A leucine near the end of a helix stood out on this target, a DUF3237 domain protein from leotiomyceta: the starting nanobody's CDR3 both nestled against it and hydrogen-bonded to its backbone.

Target sequence: MAGFPSLKPAFTVRVAVDAPFPVGSHHRKAPLVVVPMVGGTVISEPGFTPALNAKFEGIGNDYIRNDPDGKYMRLNAHGVVKTDDDALIYIHYQGTVNLTEGVVKALSGQAGDAETPYGDSFTSFNIETGDERYKDLENGVFVGQGHFVTKTGEKAIVEYKVSQVVLG

Starting nanobody: QVQLQESGGGLVQAGGSLRLSCAASGTDFAIYVNGWYRQAPGKQREWVAGIIGADKTLYADFVKGRFTISRDNAKNTVFLQMNSLKPEDTAVYYCNRTALGAVDGKDPWGKGTQVTVSS

Folding the sequences together gives this model.
Amino acid sequence: MAGFPSLKPAFTVRVAVDAPFPVGSHHRKAPLVVVPMVGGTVISEPGFTPALNAKFEGIGNDYIRNDPDGKYMRLNAHGVVKTDDDALIYIHYQGTVNLTEGVVKALSGQAGDAETPYGDSFTSFNIETGDERYKDLENGVFVGQGHFVTKTGEKAIVEYKVSQVVLG
Amino acid sequence: QVQLQESGGGLVQAGGSLRLSCAASGTDFAIYVNGWYRQAPGKQREWVAGIIGADKTLYADFVKGRFTISRDNAKNTVFLQMNSLKPEDTAVYYCNRTALGAVDGKDPWGKGTQVTVSS
Repeated sequence: MAGFPSLKPAFTVRVAVDAPFPVGSHHRKAPLVVVPMVGGTVISEPGFTPALNAKFEGIGNDYIRNDPDGKYMRLNAHGVVKTDDDALIYIHYQGTVNLTEGVVKALSGQAGDAETPYGDSFTSFNIETGDERYKDLENGVFVGQGHFVTKTGEKAIVEYKVSQVVLG
Repeated sequence: QVQLQESGGGLVQAGGSLRLSCAASGTDFAIYVNGWYRQAPGKQREWVAGIIGADKTLYADFVKGRFTISRDNAKNTVFLQMNSLKPEDTAVYYCNRTALGAVDGKDPWGKGTQVTVSS
């Protein structure tokens, strides 16, 4: 073993997003776009503990910076999920989206019904909760691989397959 | 709300070229995909090309290799260079913009600019 960590499947995050607020910026080259997170789920993979069956509660936001060259956007998303047994869990993720032809077409309404490939978005997840049943989530290091799913007449979904970083 | 204005259309013979211009003042090119669209009589408006940021360009399959989208930041202008024109390219051409994630909400359409390609 060369000291590299391993990844173990943990949970899938699905986020329904609403129309962006293109705030912009006078002093930064990478302008701010705020995207509401208006629904979605967090469901654990079989064998992952603690088991998660949660829905997004209220409205979160992704505070996104668009690179001036048009190649990437930089994510900074914050939301709360409520489990089916009434725990509240804070989820924060940061990462990148590679603005491939497929991703830009999907997110600008030019792709119709489409799925982009996994690998266009990579994220890290930070998790906090005061609920003792879920406290071990705070001790994990989690990384996700994402893609976008669009259907005509429905909100766009970003889906992340999230793995826990474990001993290699 | 920003309404972009198109110009540069005209009558050209098949095989010819035209360059369309889109006045885009007030547009942050890092936020918006600036796009060209076209609508032939009796057909739905269809997307042709898009540009976001400095380096990212996109094209519909039916124009790849023939059309080039570009921009001039100093003039706040987006261009569509149309080469190897075919009679099937005859349409009114429109520009518009979309923020990423705004799959439905575009600014109001302008008048467009007529491109007519004779055989």

That leucine was L107, numbering each chain sequentially rather than by an antibody scheme. Nearby, CDR1 lay across target P22, P31 and V33, while CDR2 followed the target's P68–K71 loop. All structures and binding effects here were computed, not observed. Each trial began from the best design so far, the parent sequence.

## Trial 1: I31W and L100I

With I31W and L100I in place, the parent sequence was predicted to be much the better binder. I31 in CDR1 had rested on target P22, P31 and V33, and L100 in CDR3 on target L99, V104 and L107. The variant could not be placed reliably, so poor fit of the bulky indole or the branched isoleucine remained a guess.

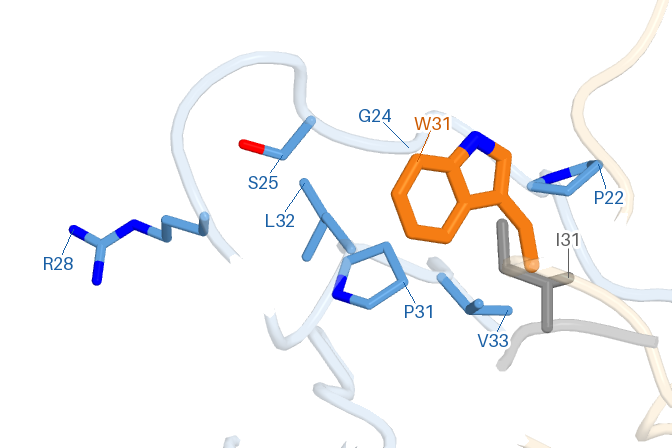
I31W near target P22, P31 and V33, with the old side chain gray, the new one orange and target residues blue. Here and below, any dashes link polar atoms that lie close in one sampled model; only those that persist from model to model count as bonds in the text.

## Trial 2: G53R, D55E and Y59R

G53R, D55E and Y59R rendered the nanobody far less potent in predicted binding. In the parent's CDR2, G53 had skimmed the target's P68–G70 stretch, while D55 and Y59 made backbone hydrogen bonds to target D69 and K105, respectively. No dependable binding mode emerged to show which change mattered.

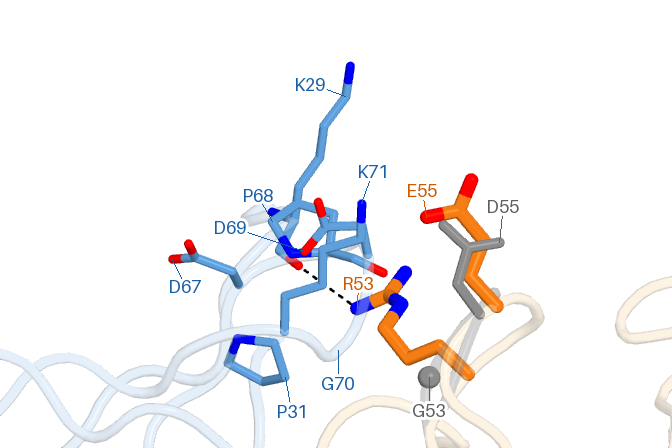
G53R and D55E beside target P68, D69, G70 and K71.

## Trial 3: A54E, D55E and V103M

What A54E, D55E and V103M did, basically, was boost predicted binding. In CDR2, E54 kept a backbone hydrogen bond to target P68 but lost the one to D69. E55 gained a salt bridge to target K71, though it stayed near the like-charged D69. In CDR3, M103 retained target L107 and traded G109 for T150 and A156. Longer reach plausibly helped in both loops, and all three changes were carried forward.

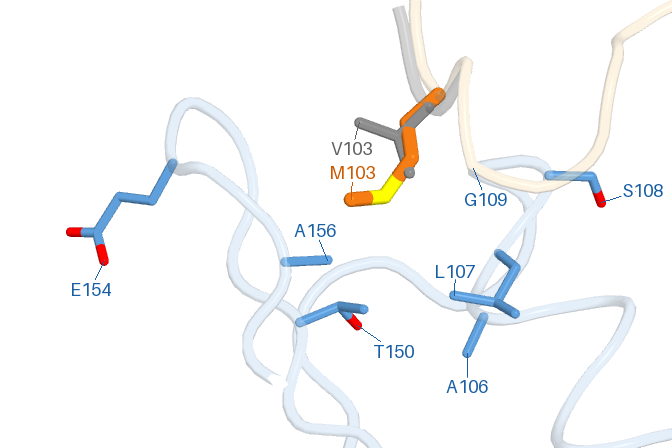
V103M among target L107, G109, T150 and A156.

## Trial 4: D28G and I52T

I'd call D28G with I52T a heavy loser for predicted binding. D28 had leaned on target P31, while I52 only grazed target D69 and G70. Glycine may have loosened CDR1, but the variant's placement was too uncertain to explain the loss.

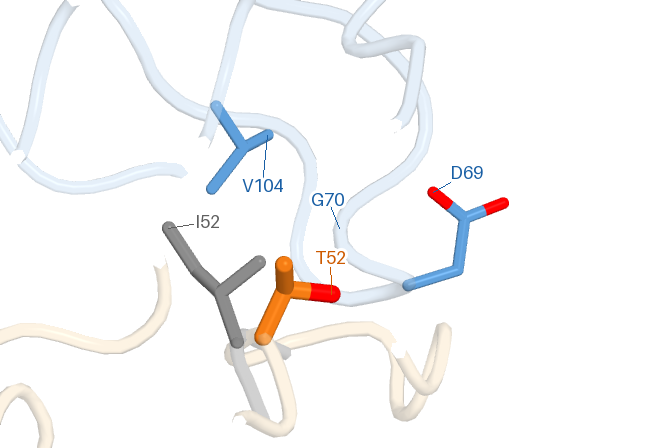
I52T near target D69, G70 and V104, with the variant overlaid on the parent's pose.

## Trial 5: V33F, E55Q and L100V

In the computational screen, V33F, E55Q and L100V were predicted to weaken binding greatly. F33 in CDR1 reached target S108 as well as V104, but neutral Q55 lost the salt bridge to target K71 and the backbone bond to D69. The shorter V100 left the target's hydrophobic L99, V104 and L107 for polar N66. The nanobody shifted, and its A30 backbone no longer bonded to N66.

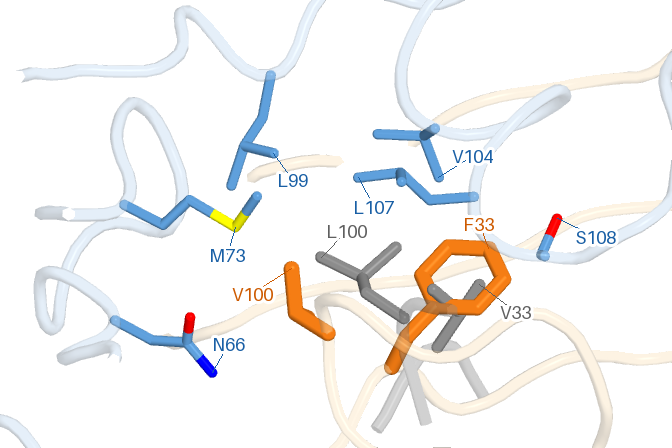
L100V and V33F with target N66, L99, V104, L107 and S108.

## Trial 6: I52L and L58R

Predicted binding after I52L and L58R: reduced, tentatively. In CDR2, L52 settled against target G70, and R58 kept target E101 and V104 while adding a hydrogen bond to Q110. However, framework W47 lost target K105, and framework K64 lost its salt bridge to E101. Those losses may have outweighed the gains.

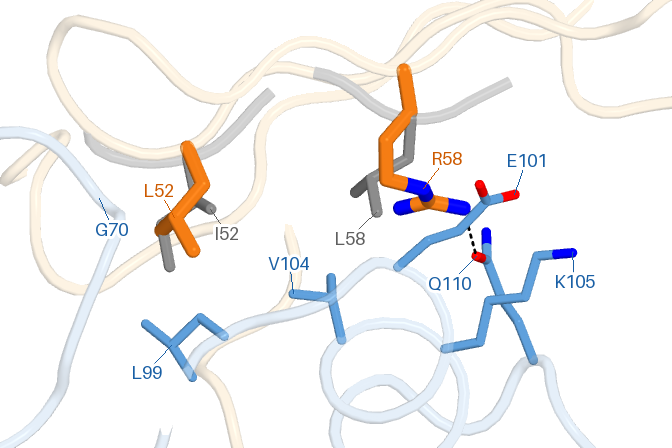
L58R and I52L with target G70, E101, V104 and Q110.

## Trial 7: E55R and M103F

Once E55R and M103F went in, the parent sequence remained the better binder by prediction. F103 added target V17 and A106 to methionine's contacts, but R55 lost both the salt bridge to target K71 and the backbone bond to D69. The extra hydrophobic contact apparently could not pay for reversing a charge beside a lysine.

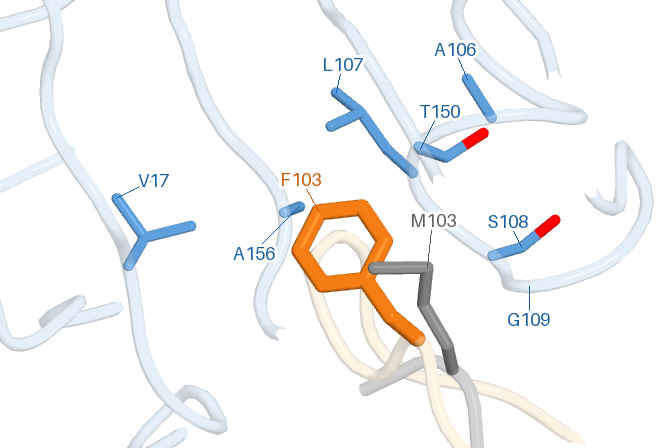
M103F among target V17, A106, L107, T150 and A156.

## Trial 8: G101R, A102G and M103A

G101R, A102G and M103A made for a far less potent binder, as modelled. These CDR3 positions had supplied the backbone bond to target L107 and contacts with P20, T150 and A156. Trimming nonpolar side chains while adding a large charged one may have undone that fit, although no trustworthy complex was obtained.

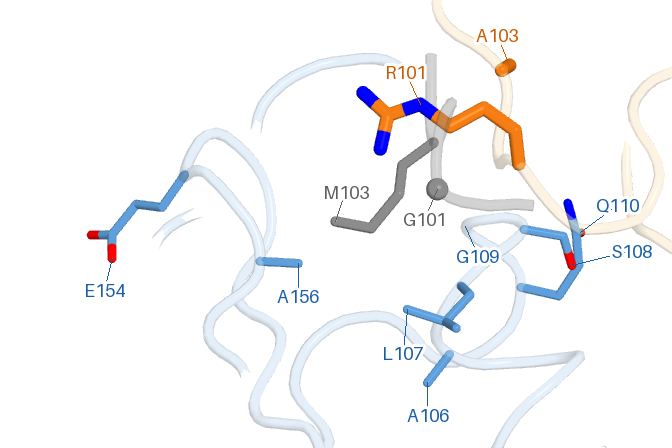
G101R and M103A near target L107, G109 and A156, with the variant overlaid on the parent's pose.

## Trial 9: I31M and Y32N

The net effect of I31M and Y32N was to reduce computed binding. M31 held target P22 but let go of P31 and V33, while N32 moved from target P22 to N66. The nanobody shifted, and A30 lost its bond to target N66. The proline-rich patch seemed to suit a branched side chain and an aromatic ring better.

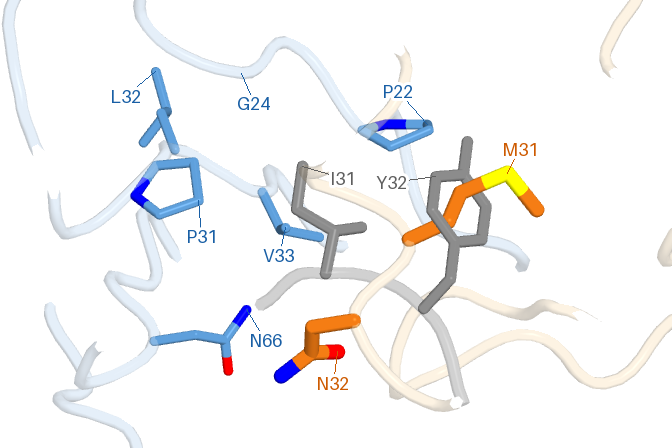
I31M and Y32N near target P22, P31, V33 and N66.

## Trial 10: G53Y and G101A

On the predictions, I'd count G53Y with G101A a big loser. Y53 hydrogen-bonded to target N66, while the binder's A30 lost its own bond there. A101 touched target V35 but gave up the backbone bond to L107. The binding mode shifted, perhaps to make room for tyrosine where there had been no side chain.

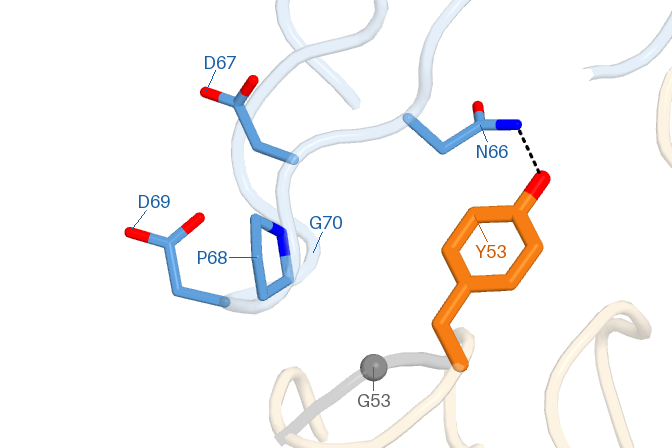
G53Y beside target N66, P68, D69 and G70.

## Trial 11: I31L and Y32H

I31L and Y32H were predicted to weaken binding sharply. L31 touched target G24 and P31 but left P22 and V33, and H32 found no lasting partner. The bond from binder A30 to target N66 disappeared again. Since leucine and isoleucine are isomers, shape may have mattered, though histidine could equally have caused the loss.

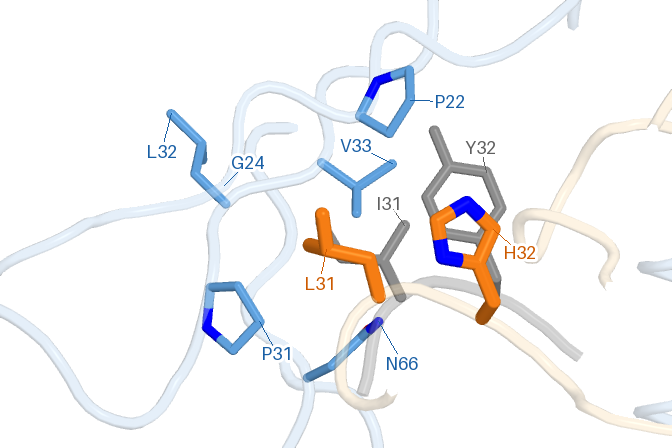
I31L and Y32H near target P22, G24, P31 and V33.

## Trial 12: I52R and E55T

Modelled binding after I52R and E55T: greatly reduced. R52 hydrogen-bonded to target N66 and the G70 backbone, but T55 lost its hold on target D69 and K71. In CDR1, A30 parted from target N66 and I31 from target P22. As in trial 10, a new CDR2 bond to N66 seemed to come at CDR1's expense.

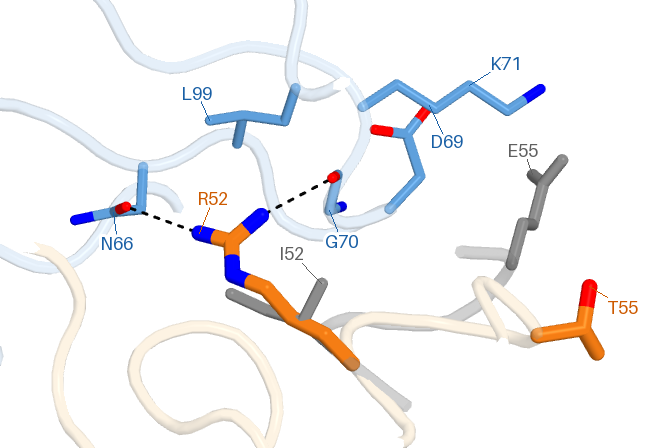
I52R and E55T with target N66, D69, G70 and K71.

## Trial 13: D28E and E54A

With D28E and E54A made, the parent sequence was roughly matched in predicted binding, and it was retained. E28 still rested on target P31. A54 lost glutamate's packing against target P68 and D69 but kept the backbone bond to P68, suggesting that the main chain mattered most there.

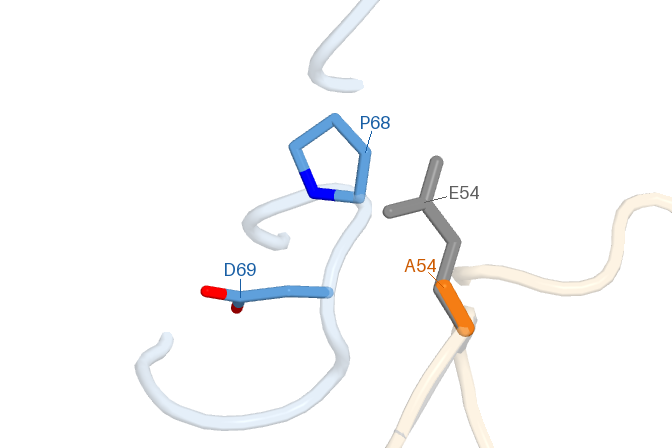
E54A beside target P68 and D69.

## Trial 14: T98V and A102D

T98V and A102D rendered the nanobody more potent in predicted binding. Both CDR3 positions kept their partners, V98 against target S108 and D102 against target P20, so the contacts did not explain the gain. Both changes joined the parent sequence.

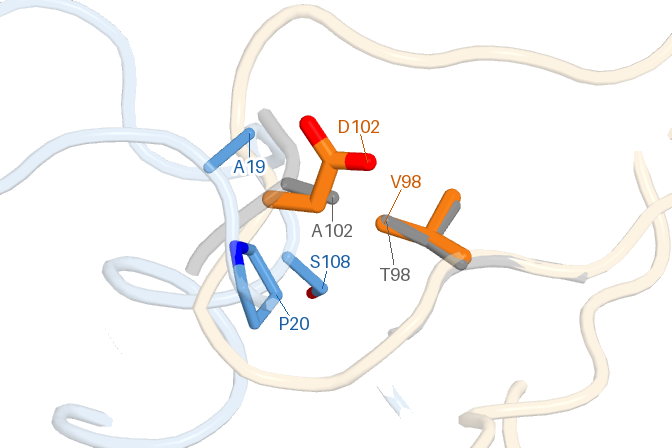
A102D and T98V with target A19, P20 and S108.

## Trial 15: L58V and G101L

What L58V and G101L did was raise predicted binding, and both were kept. The smaller V58 still met target E101 and V104. L101 preserved the backbone bond to target L107 and added contacts with V35, L107 and F148, plausibly filling hydrophobic space that glycine had left empty. Binder L100 exchanged target V104 for M73, and Y59 regained its backbone bond to target K105.

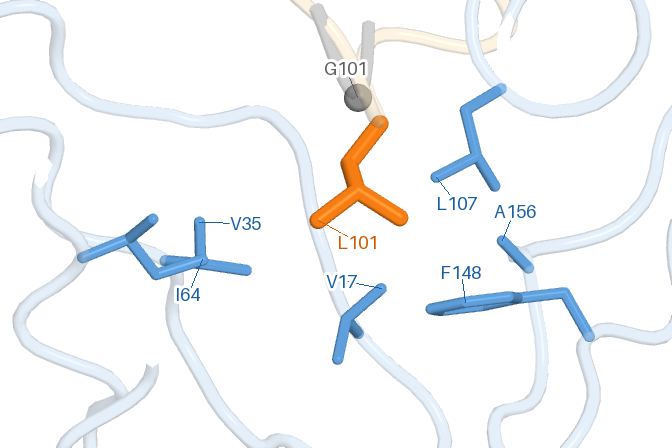
G101L among target V35, L107 and F148.

## Trial 16: G53Y and L101Y

I'd call G53Y with L101Y a loser for predicted binding, by a wide margin. Y101 kept leucine's contacts and added target V17, I64 and M73. Y53 again bonded to target N66, while CDR1 lost its bond there and its D28 and A30 contacts with target P31. The echo of trial 10 cast suspicion on G53Y, though neither change was tested alone.

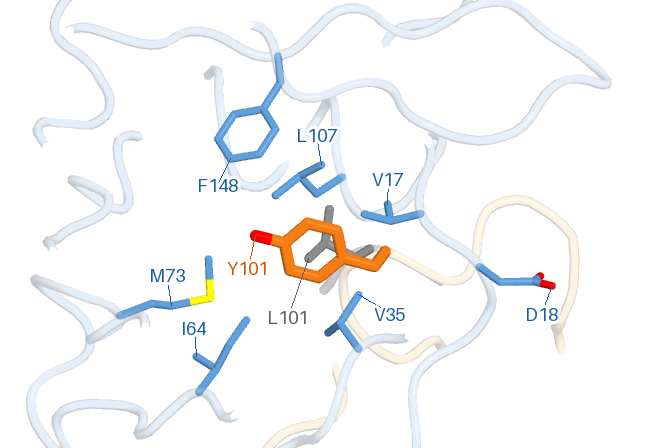
L101Y among target V17, V35, I64, M73, L107 and F148.

## What the predictions favored

The best design came from trial 15 and carried A54E, D55E, L58V, T98V, G101L, A102D and V103M. It was predicted to bind far better than the starting nanobody, with a confidently modelled interface.

Final sequence: QVQLQESGGGLVQAGGSLRLSCAASGTDFAIYVNGWYRQAPGKQREWVAGIIGEEKTVYADFVKGRFTISRDNAKNTVFLQMNSLKPEDTAVYYCNRVALLDMDGKDPWGKGTQVTVSS

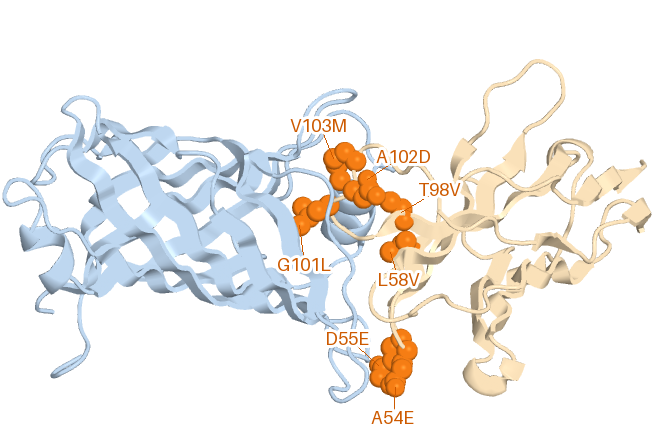
The final complex, with the target pale blue, the binder pale orange and side chains changed from the start as orange spheres.

The predictions favored hydrophobic CDR3 side chains around target L107: leucines at binder positions 100 and 101, methionine at 103, and an intact backbone bond from 101. In CDR1 they favored I31 and Y32 on the proline-rich patch, with the A30 backbone bonded to target N66. CDR2 did best with glycine at 53, glutamate at 55 facing target K71, and a modest nonpolar residue at 58. Framework Y37, W47 and K64 held target Q110, K105 and E101, while binder positions 28 and 54 tolerated the substitutions tried.

Because changes always came in groups, these preferences remained inferences. The things to avoid appeared to be bulk at binder position 53, loss of the negative charge at 55, and any new contact gained by dislodging CDR1.